Student: Which surface of the target, the ancillary SecYEG translocon subunit from Aeromonadales, does this 72-residue minibinder cover?

The target sequence is: MDINATEEQQLETLKRWWMEYGKSIILGAVIGLGGLFGWRYYQSHQIETRAAGADAFAQISEQLASKGPAAFDDTAAFVEQNQGNSYGELAALLLAAEAVKANKLDLAQQQLELALAGTKDAALSDTIRLRLARVMLAQNELAGAQSYIDAIEADAFGAQRSEIQGDVFMAEGNVDDARDAYRAARDAGGLTNNPGLQLKLDNLAVSAELSDEE

The starting binder is: DLEFIIKELKKLQKKNPDQSKVVEKIIKTLEKNQDNPKKSKKYIKQIIKLITKNPILDISIKHLAIVGVDPF

The two are predicted to dock like this:
Amino acid sequence: MDINATEEQQLETLKRWWMEYGKSIILGAVIGLGGLFGWRYYQSHQIETRAAGADAFAQISEQLASKGPAAFDDTAAFVEQNQGNSYGELAALLLAAEAVKANKLDLAQQQLELALAGTKDAALSDTIRLRLARVMLAQNELAGAQSYIDAIEADAFGAQRSEIQGDVFMAEGNVDDARDAYRAARDAGGLTNNPGLQLKLDNLAVSAELSDEE
Amino acid sequence: DLEFIIKELKKLQKKNPDQSKVVEKIIKTLEKNQDNPKKSKKYIKQIIKLITKNPILDISIKHLAIVGVDPF
């Protein structure tokens, strides 16, 4: 560096430095500010959307709780108007649960299918499939129940899947296959907090003995 | 079902330590529903209240909480 440079030469050196690096500094500032503004906009939108959706969901769920089946049509309309957002999915799950209690199984199936189509969490999807299998079995839709049973992938549902598989076999009249499925459910730990499985096993043990005597 | 749903909620609780207190309240409410199924409508209302008071709660937690109230 020339320490004997005039003030005009030093100024021209600073100008060249600015021209050489100024574009990079401005570009970095634009990218940095654009990134921060985009992140702040996204974050603000997420908070506002969640707050507004939470209030609307609370209102429709309160109507469902107070009116019961009389609110089913309004709740289903809320689900339809809110397809593609989280509160539409939550409302579908809530309506399905209330529809099961009201023995409106076709409505429960419809809402569970909407929720399944919207969810991307594998554990939640298998939970919904298990509920769909139970709803379809309750409607005597055995092929549909089997399809949802087959779609359950997680090993954590092994006992529950095997028990429902047994229930489907029973409805088909396949008593030997049902017994094997209930035993598989028991062997996967399905008797924990599930005395209904033990009753199913006991009933089939008695039926097999009587059949052998004939 | 409830035992599995509680296990998944505990996994999400570990992933979301900032939401741990709300998830614990949800788990306790689900356990009470198992013990007293005749009051399922009451426990659904409690679950909804916990979800709506925490609008930033993880969506998977909200979905598991709602399906955790056994309709059968």

Tutor: It covers a mostly helical face, where leucines and alanines lie among charged side chains. The binder meets it with helices 3 and 4, part of helix 1 and its C-terminal loop. All the structures and binding outcomes we discuss are computed, and none comes from an experiment.

Student: The first round is F72E. In the binder's terminal loop, F72 rests against target V100, R134 and V135. What happens?

Tutor: It ranks far worse than the start, which remains our working design. The variant has no reliable predicted pose, but a charged glutamate is probably a poor substitute for a ring lying against valines.

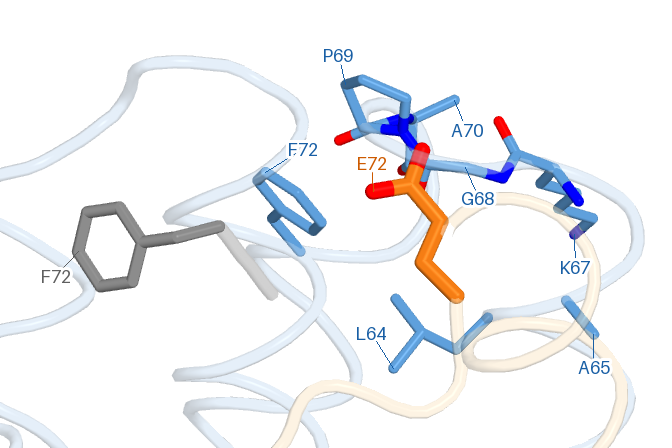
F72E is overlaid on the earlier pose, with the old side chain gray, the new one orange and target residues, including L64, A65 and P69, blue. The close-ups each come from a single predicted structure, whose polar contacts are dashed; the description keeps to bonds found in a majority of the models.

Student: What about I44K in helix 3? Binder I44 only grazes target L94, E98 and K101.

Tutor: This variant is predicted to bind far worse and is dropped. It cannot be placed on the target with confidence, and the isoleucine's faint contacts do not explain so large a loss.

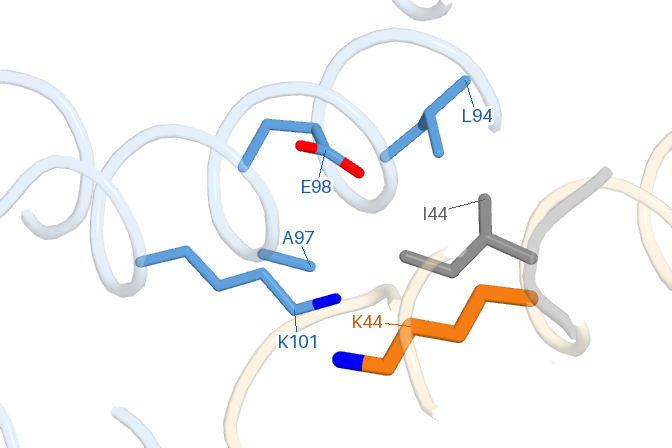
I44K is overlaid on the earlier pose beside target L94, A97, E98 and K101.

Student: In D1F/K62I, binder D1 starts out skimming target L130 and Q160, while K62 hydrogen-bonds to Y87 and leans on L90. How does the pair do?

Tutor: It ranks worse, so we keep the start. No dependable pose emerges. Isoleucine cannot make the lysine's hydrogen bond, which may matter, but either mutation could be responsible.

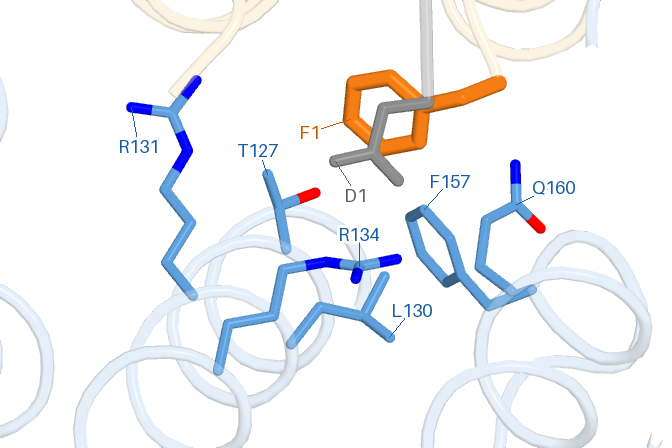
D1F is shown with target residues including L130, R134 and Q160.

Student: I56D changes a binder loop residue that just brushes target R50. What is the effect?

Tutor: The predicted effect is positive, and I56D enters the working design. The aspartate also makes only glancing contact with R50. It might suit an exposed loop near a positive charge, but the contacts do not establish a reason.

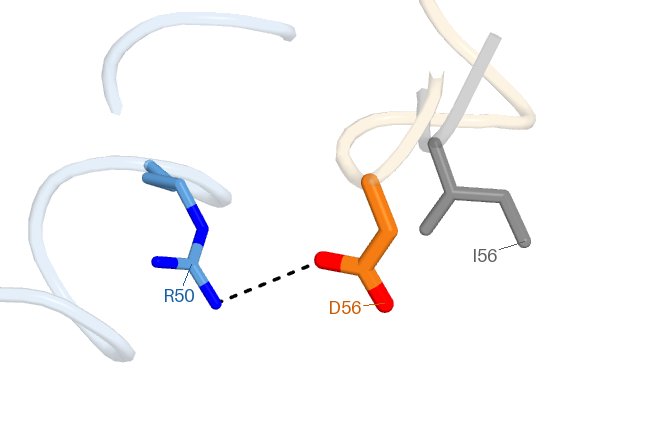
I56D is shown near target R50.

Student: Now I44K is made with D56 in place. Binder I44 still lies at the fringe of target L94, E98 and K101. How does it rank?

Tutor: Far better, and it is carried forward. K44 forms a salt bridge with target E98, despite the like charge of K101 nearby, and binder F72 gains a backbone hydrogen bond to target R134. The charge pair probably helps, but the same mutation fared badly in the second round, so its value appears to depend on the rest of the binder.

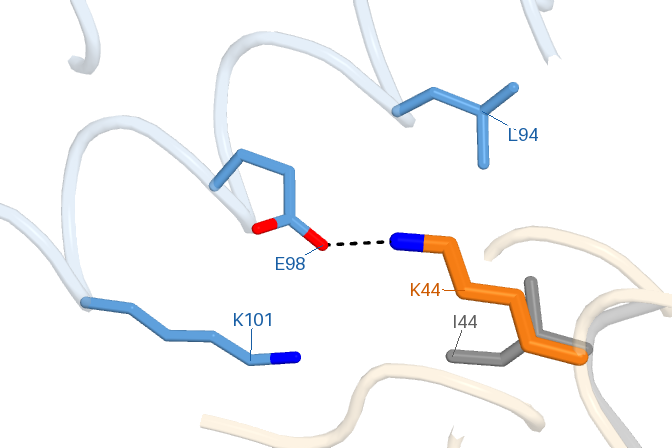
I44K appears with target L94, E98 and K101.

Student: What of I48M/I66V? Binder I48 sits against target S61 and L94, and I66 against L90, L93 and L94.

Tutor: The pair ranks worse and is set aside. M48 touches F57 and L94, while V66 reaches the same leucines as before. Valine may fill that space less fully, or flexible methionine may fit less snugly; this round cannot separate the two.

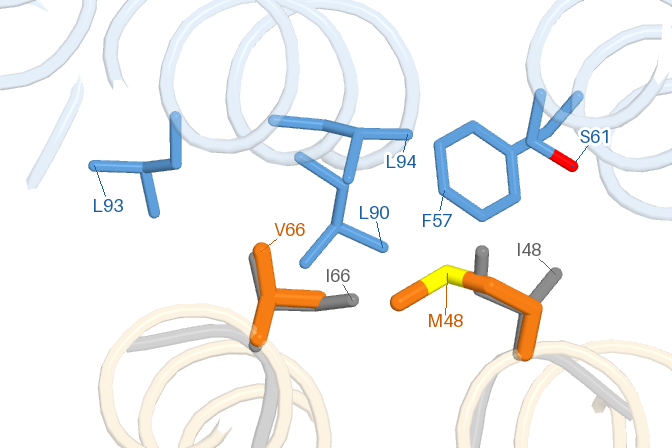
I48M/I66V is shown among target F57, S61, L90, L93 and L94.

Student: Binder K45, in helix 3, hardly reaches target E62. What does K45R do?

Tutor: The ranking is essentially unchanged, so K45 stays. Arginine does form a salt bridge with E62, but perhaps the attraction only repays the cost of taking those charges out of water.

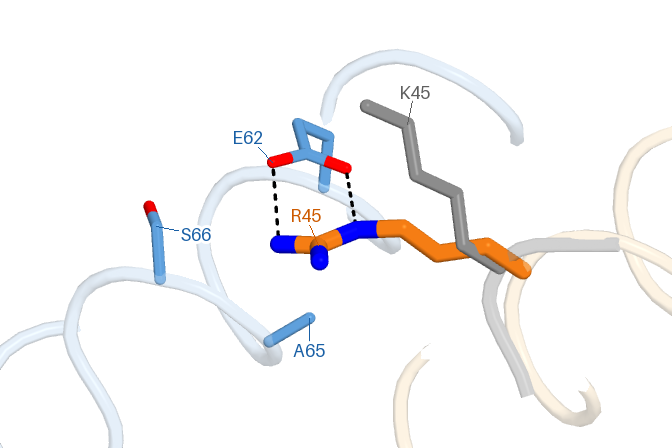
K45R is drawn with target E62, A65 and S66.

Student: And F72D? Binder F72 now nestles against target A97, V100, L112 and R131, with its backbone hydrogen bond to R134.

Tutor: The predicted effect is strongly negative, and we keep phenylalanine. Aspartate retains only a faint contact with R131. As with glutamate, the likely problem is a charged group where the target offers a largely nonpolar pocket.

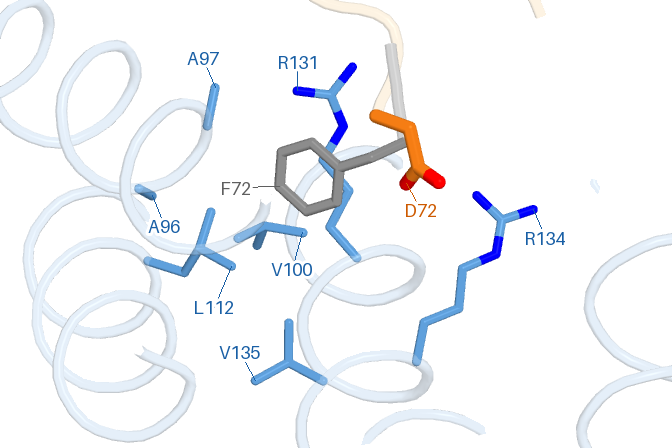
F72D is shown with target residues including A97, V100, L112 and R131.

Student: In helix 4, binder I59 lies against target S86. Does I59L matter?

Tutor: It ranks about level and is not adopted. Leucine touches S86 too, suggesting that this spot is indifferent to where the side chain branches.

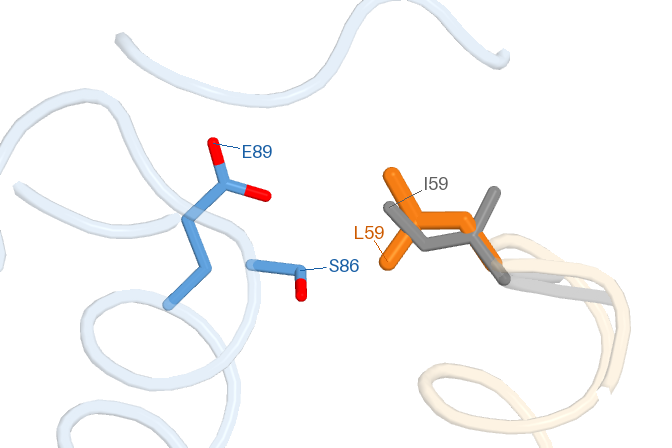
I59L appears beside target S86 and E89.

Student: Binder D1 has a salt bridge with target R134 in the working design. How does D1Y fare?

Tutor: It is predicted to bind worse, so D1 remains. Tyrosine gives up the bridge to lie on target L130 and F157. Helix 4 contacts also shift, with binder H63 changing partners and S60 losing its hydrogen bond to target D121. The new packing seemingly fails to repay those losses.

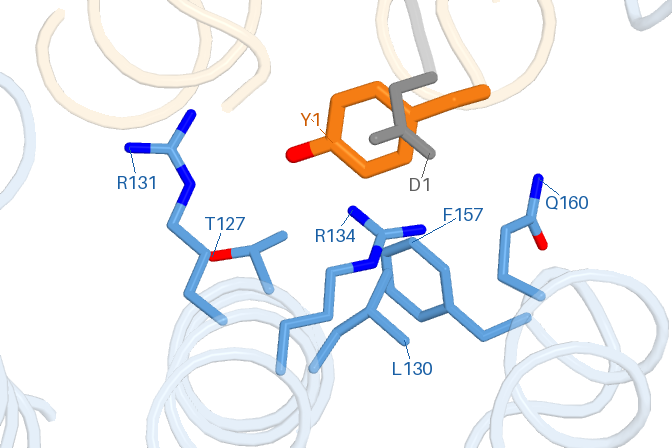
D1Y is drawn with target residues including L130, R134 and F157.

Student: Next is D70W, in the terminal loop. Binder D70 touches target A97, pairs with K101 and makes a backbone hydrogen bond to R131, though it sits near the like-charged E98.

Tutor: That ranks worse and is left behind. Tryptophan keeps the A97 contact and the backbone bond, reaches L94 and hydrogen-bonds to E98. However, the K101 salt bridge disappears, as does the one from binder K44 to target E98. Those charge pairs are probably worth more than the added bulk.

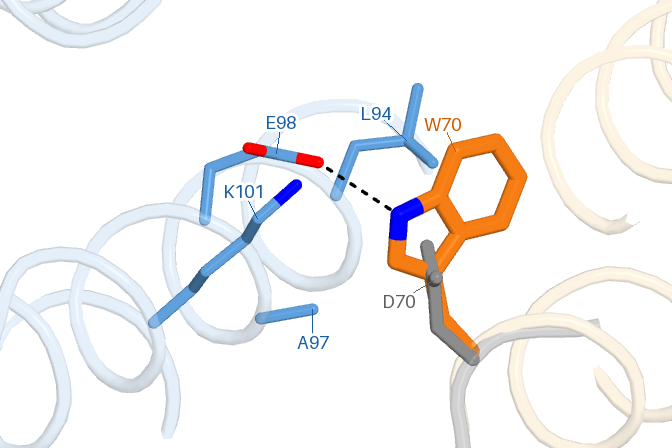
D70W is shown with target L94, A97, E98 and K101.

Student: Binder T52, in helix 3, rests on target F57 and A58. What comes of T52M?

Tutor: The predicted effect is negative, so threonine is retained. Methionine touches only A58, which suggests that the longer chain cannot settle against F57 as the compact threonine does.

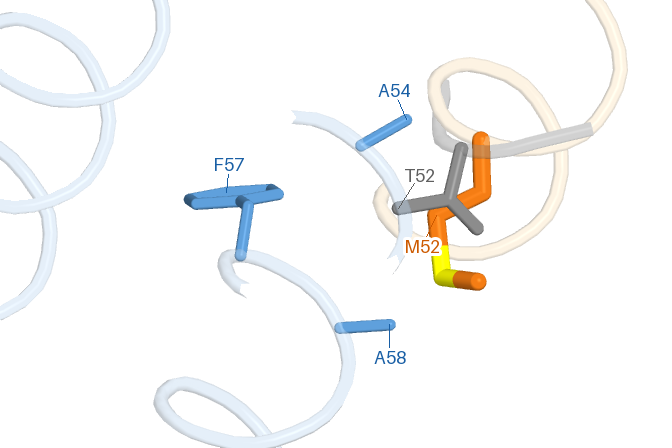
T52M appears with target A54, F57 and A58.

Student: How about K44W/K62Y? Binder K44 has its salt bridge to target E98, and K62 lies along L90.

Tutor: Together they rank far worse, and neither is kept. W44 spreads over target S61, L64, A65 and L94, while Y62 stays on L90 and binder I66 loses touch with it. The missing salt bridge is a plausible cause, though the tyrosine could contribute.

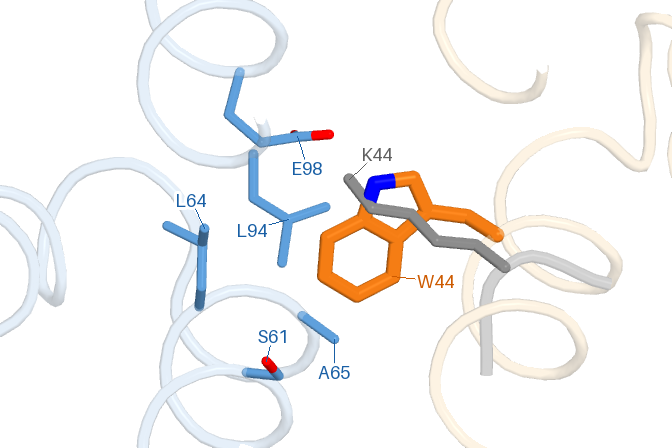
K44W is drawn among target S61, L64, A65, L94 and E98.

Student: K44A changes only the binder lysine that pairs with target E98 near K101. What is predicted?

Tutor: It is predicted to bind far worse, so K44 stays. Alanine makes no lasting contact with the target, and binder F72 loses its backbone hydrogen bond to target R134. This single mutation supports the inference that the lysine's charge pair matters in this background.

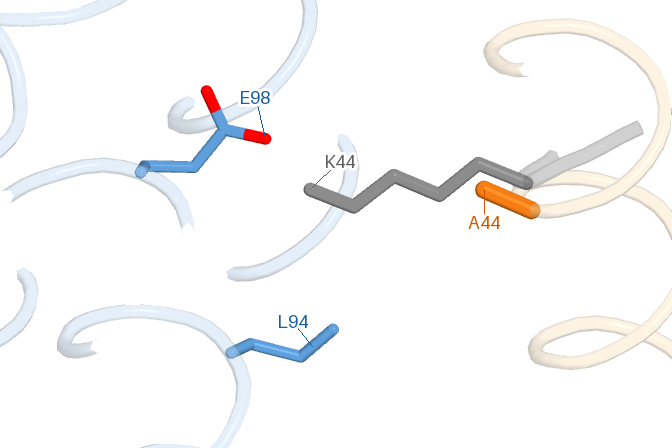
K44A is shown beside target L94 and E98.

Student: K62M/L64Y alters helix 4. Binder K62 contacts target L90, whereas binder L64 has no consistent partner on the target. Where does that land?

Tutor: It ranks better, and both mutations join the working design. M62 still lies on L90. Y64 fits against target D121, A123 and L124, hydrogen-bonding to D121 and to the backbone of L124. A ring tipped with a hydroxyl seems well suited to this mixed polar and nonpolar patch, but neither mutation appears alone, so the credit belongs to the pair.

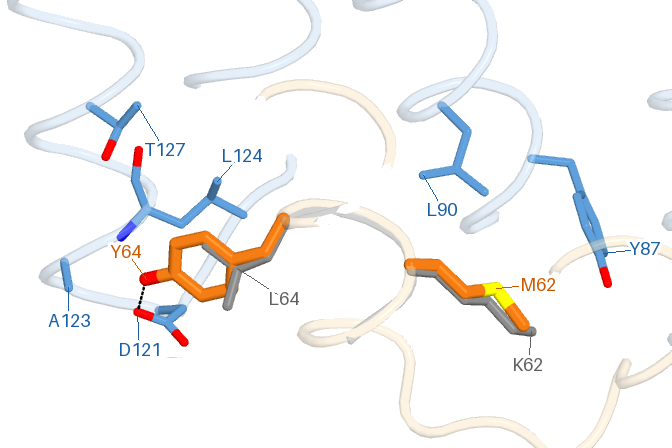
K62M/L64Y is shown with target residues including L90, D121, A123 and L124.

Student: What does F72Y do? Binder F72 still contacts target A97, V100, L112 and R131, and has the backbone bond to R134.

Tutor: The predicted effect is neutral, and F72 remains. Tyrosine preserves those contacts except L112, while binder D1 loses a salt bridge it has with target R131 in the working design. Set beside the acidic replacements, this suggests that the ring supplies most of what the pocket needs.

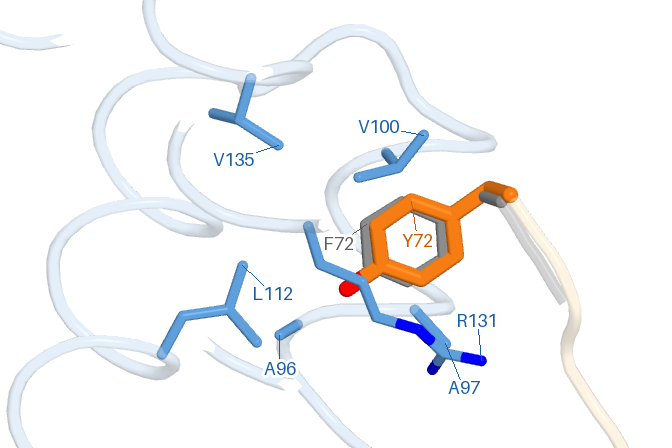
F72Y is drawn with target residues including A97, V100, L112 and R131.

Student: And D56A, where the binder's loop aspartate lightly touches target R50?

Tutor: It ranks about the same, so D56 is kept. Alanine is just as marginal a neighbor of R50. That argues against charge as the source of the I56D gain; removing the isoleucine may be what counts.

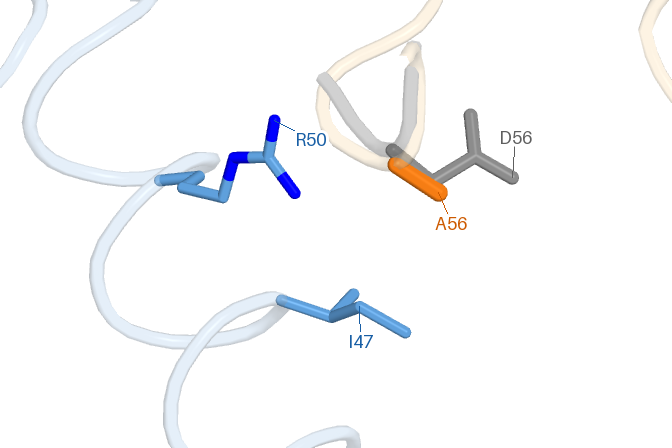
D56A appears near target I47 and R50.

Student: Which design ranks best overall?

Tutor: The one carrying I44K/I56D/K62M/L64Y, which is predicted to bind far better than the start and has a confidently modelled interface.

Its sequence is: DLEFIIKELKKLQKKNPDQSKVVEKIIKTLEKNQDNPKKSKKYKKQIIKLITKNPDLDISIMHYAIVGVDPF

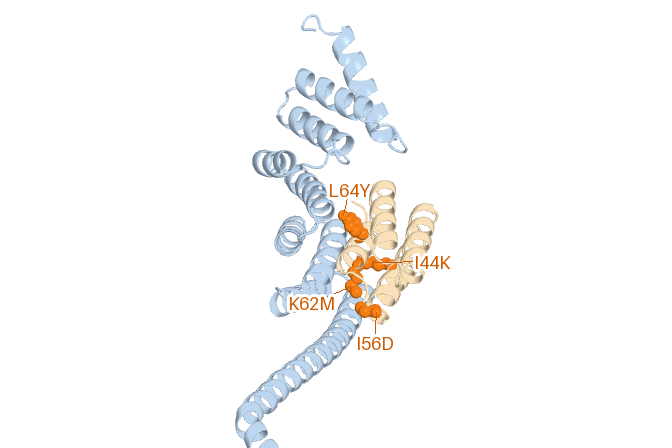
The whole final complex shows the target in pale blue and the binder in pale orange, with side chains that differ from the start as orange spheres.

Student: What does this target want from a binder, then?

Tutor: The predictions favor a nonpolar center with well-placed polar partners around it. Binder position 72 does best with an aromatic ring, phenylalanine or tyrosine, against target A97 and V100. Binder I48 and I66 cover the region around target L94, and compact T52 suits target F57. M62 and Y64 are favored together, reaching target L90 and the patch around D121. Binder F4, S60, H63 and V67 also line the interface, though no round varies them.

Among charges, the predictions favor binder K44 opposite target E98, a benefit seen only after I56 is replaced. They also favor aspartate at binder position 70, facing target K101, and at position 1, near target R131 and R134. There is more latitude elsewhere in the binder: aspartate or alanine at 56, lysine or arginine at 45, and isoleucine or leucine at 59.

The changes to avoid, by these predictions, are an acid at 72, methionine at 52, the I48M/I66V pair, and trading the salt bridges at 1, 44 or 70 for bulky aromatics or, at 44, for alanine.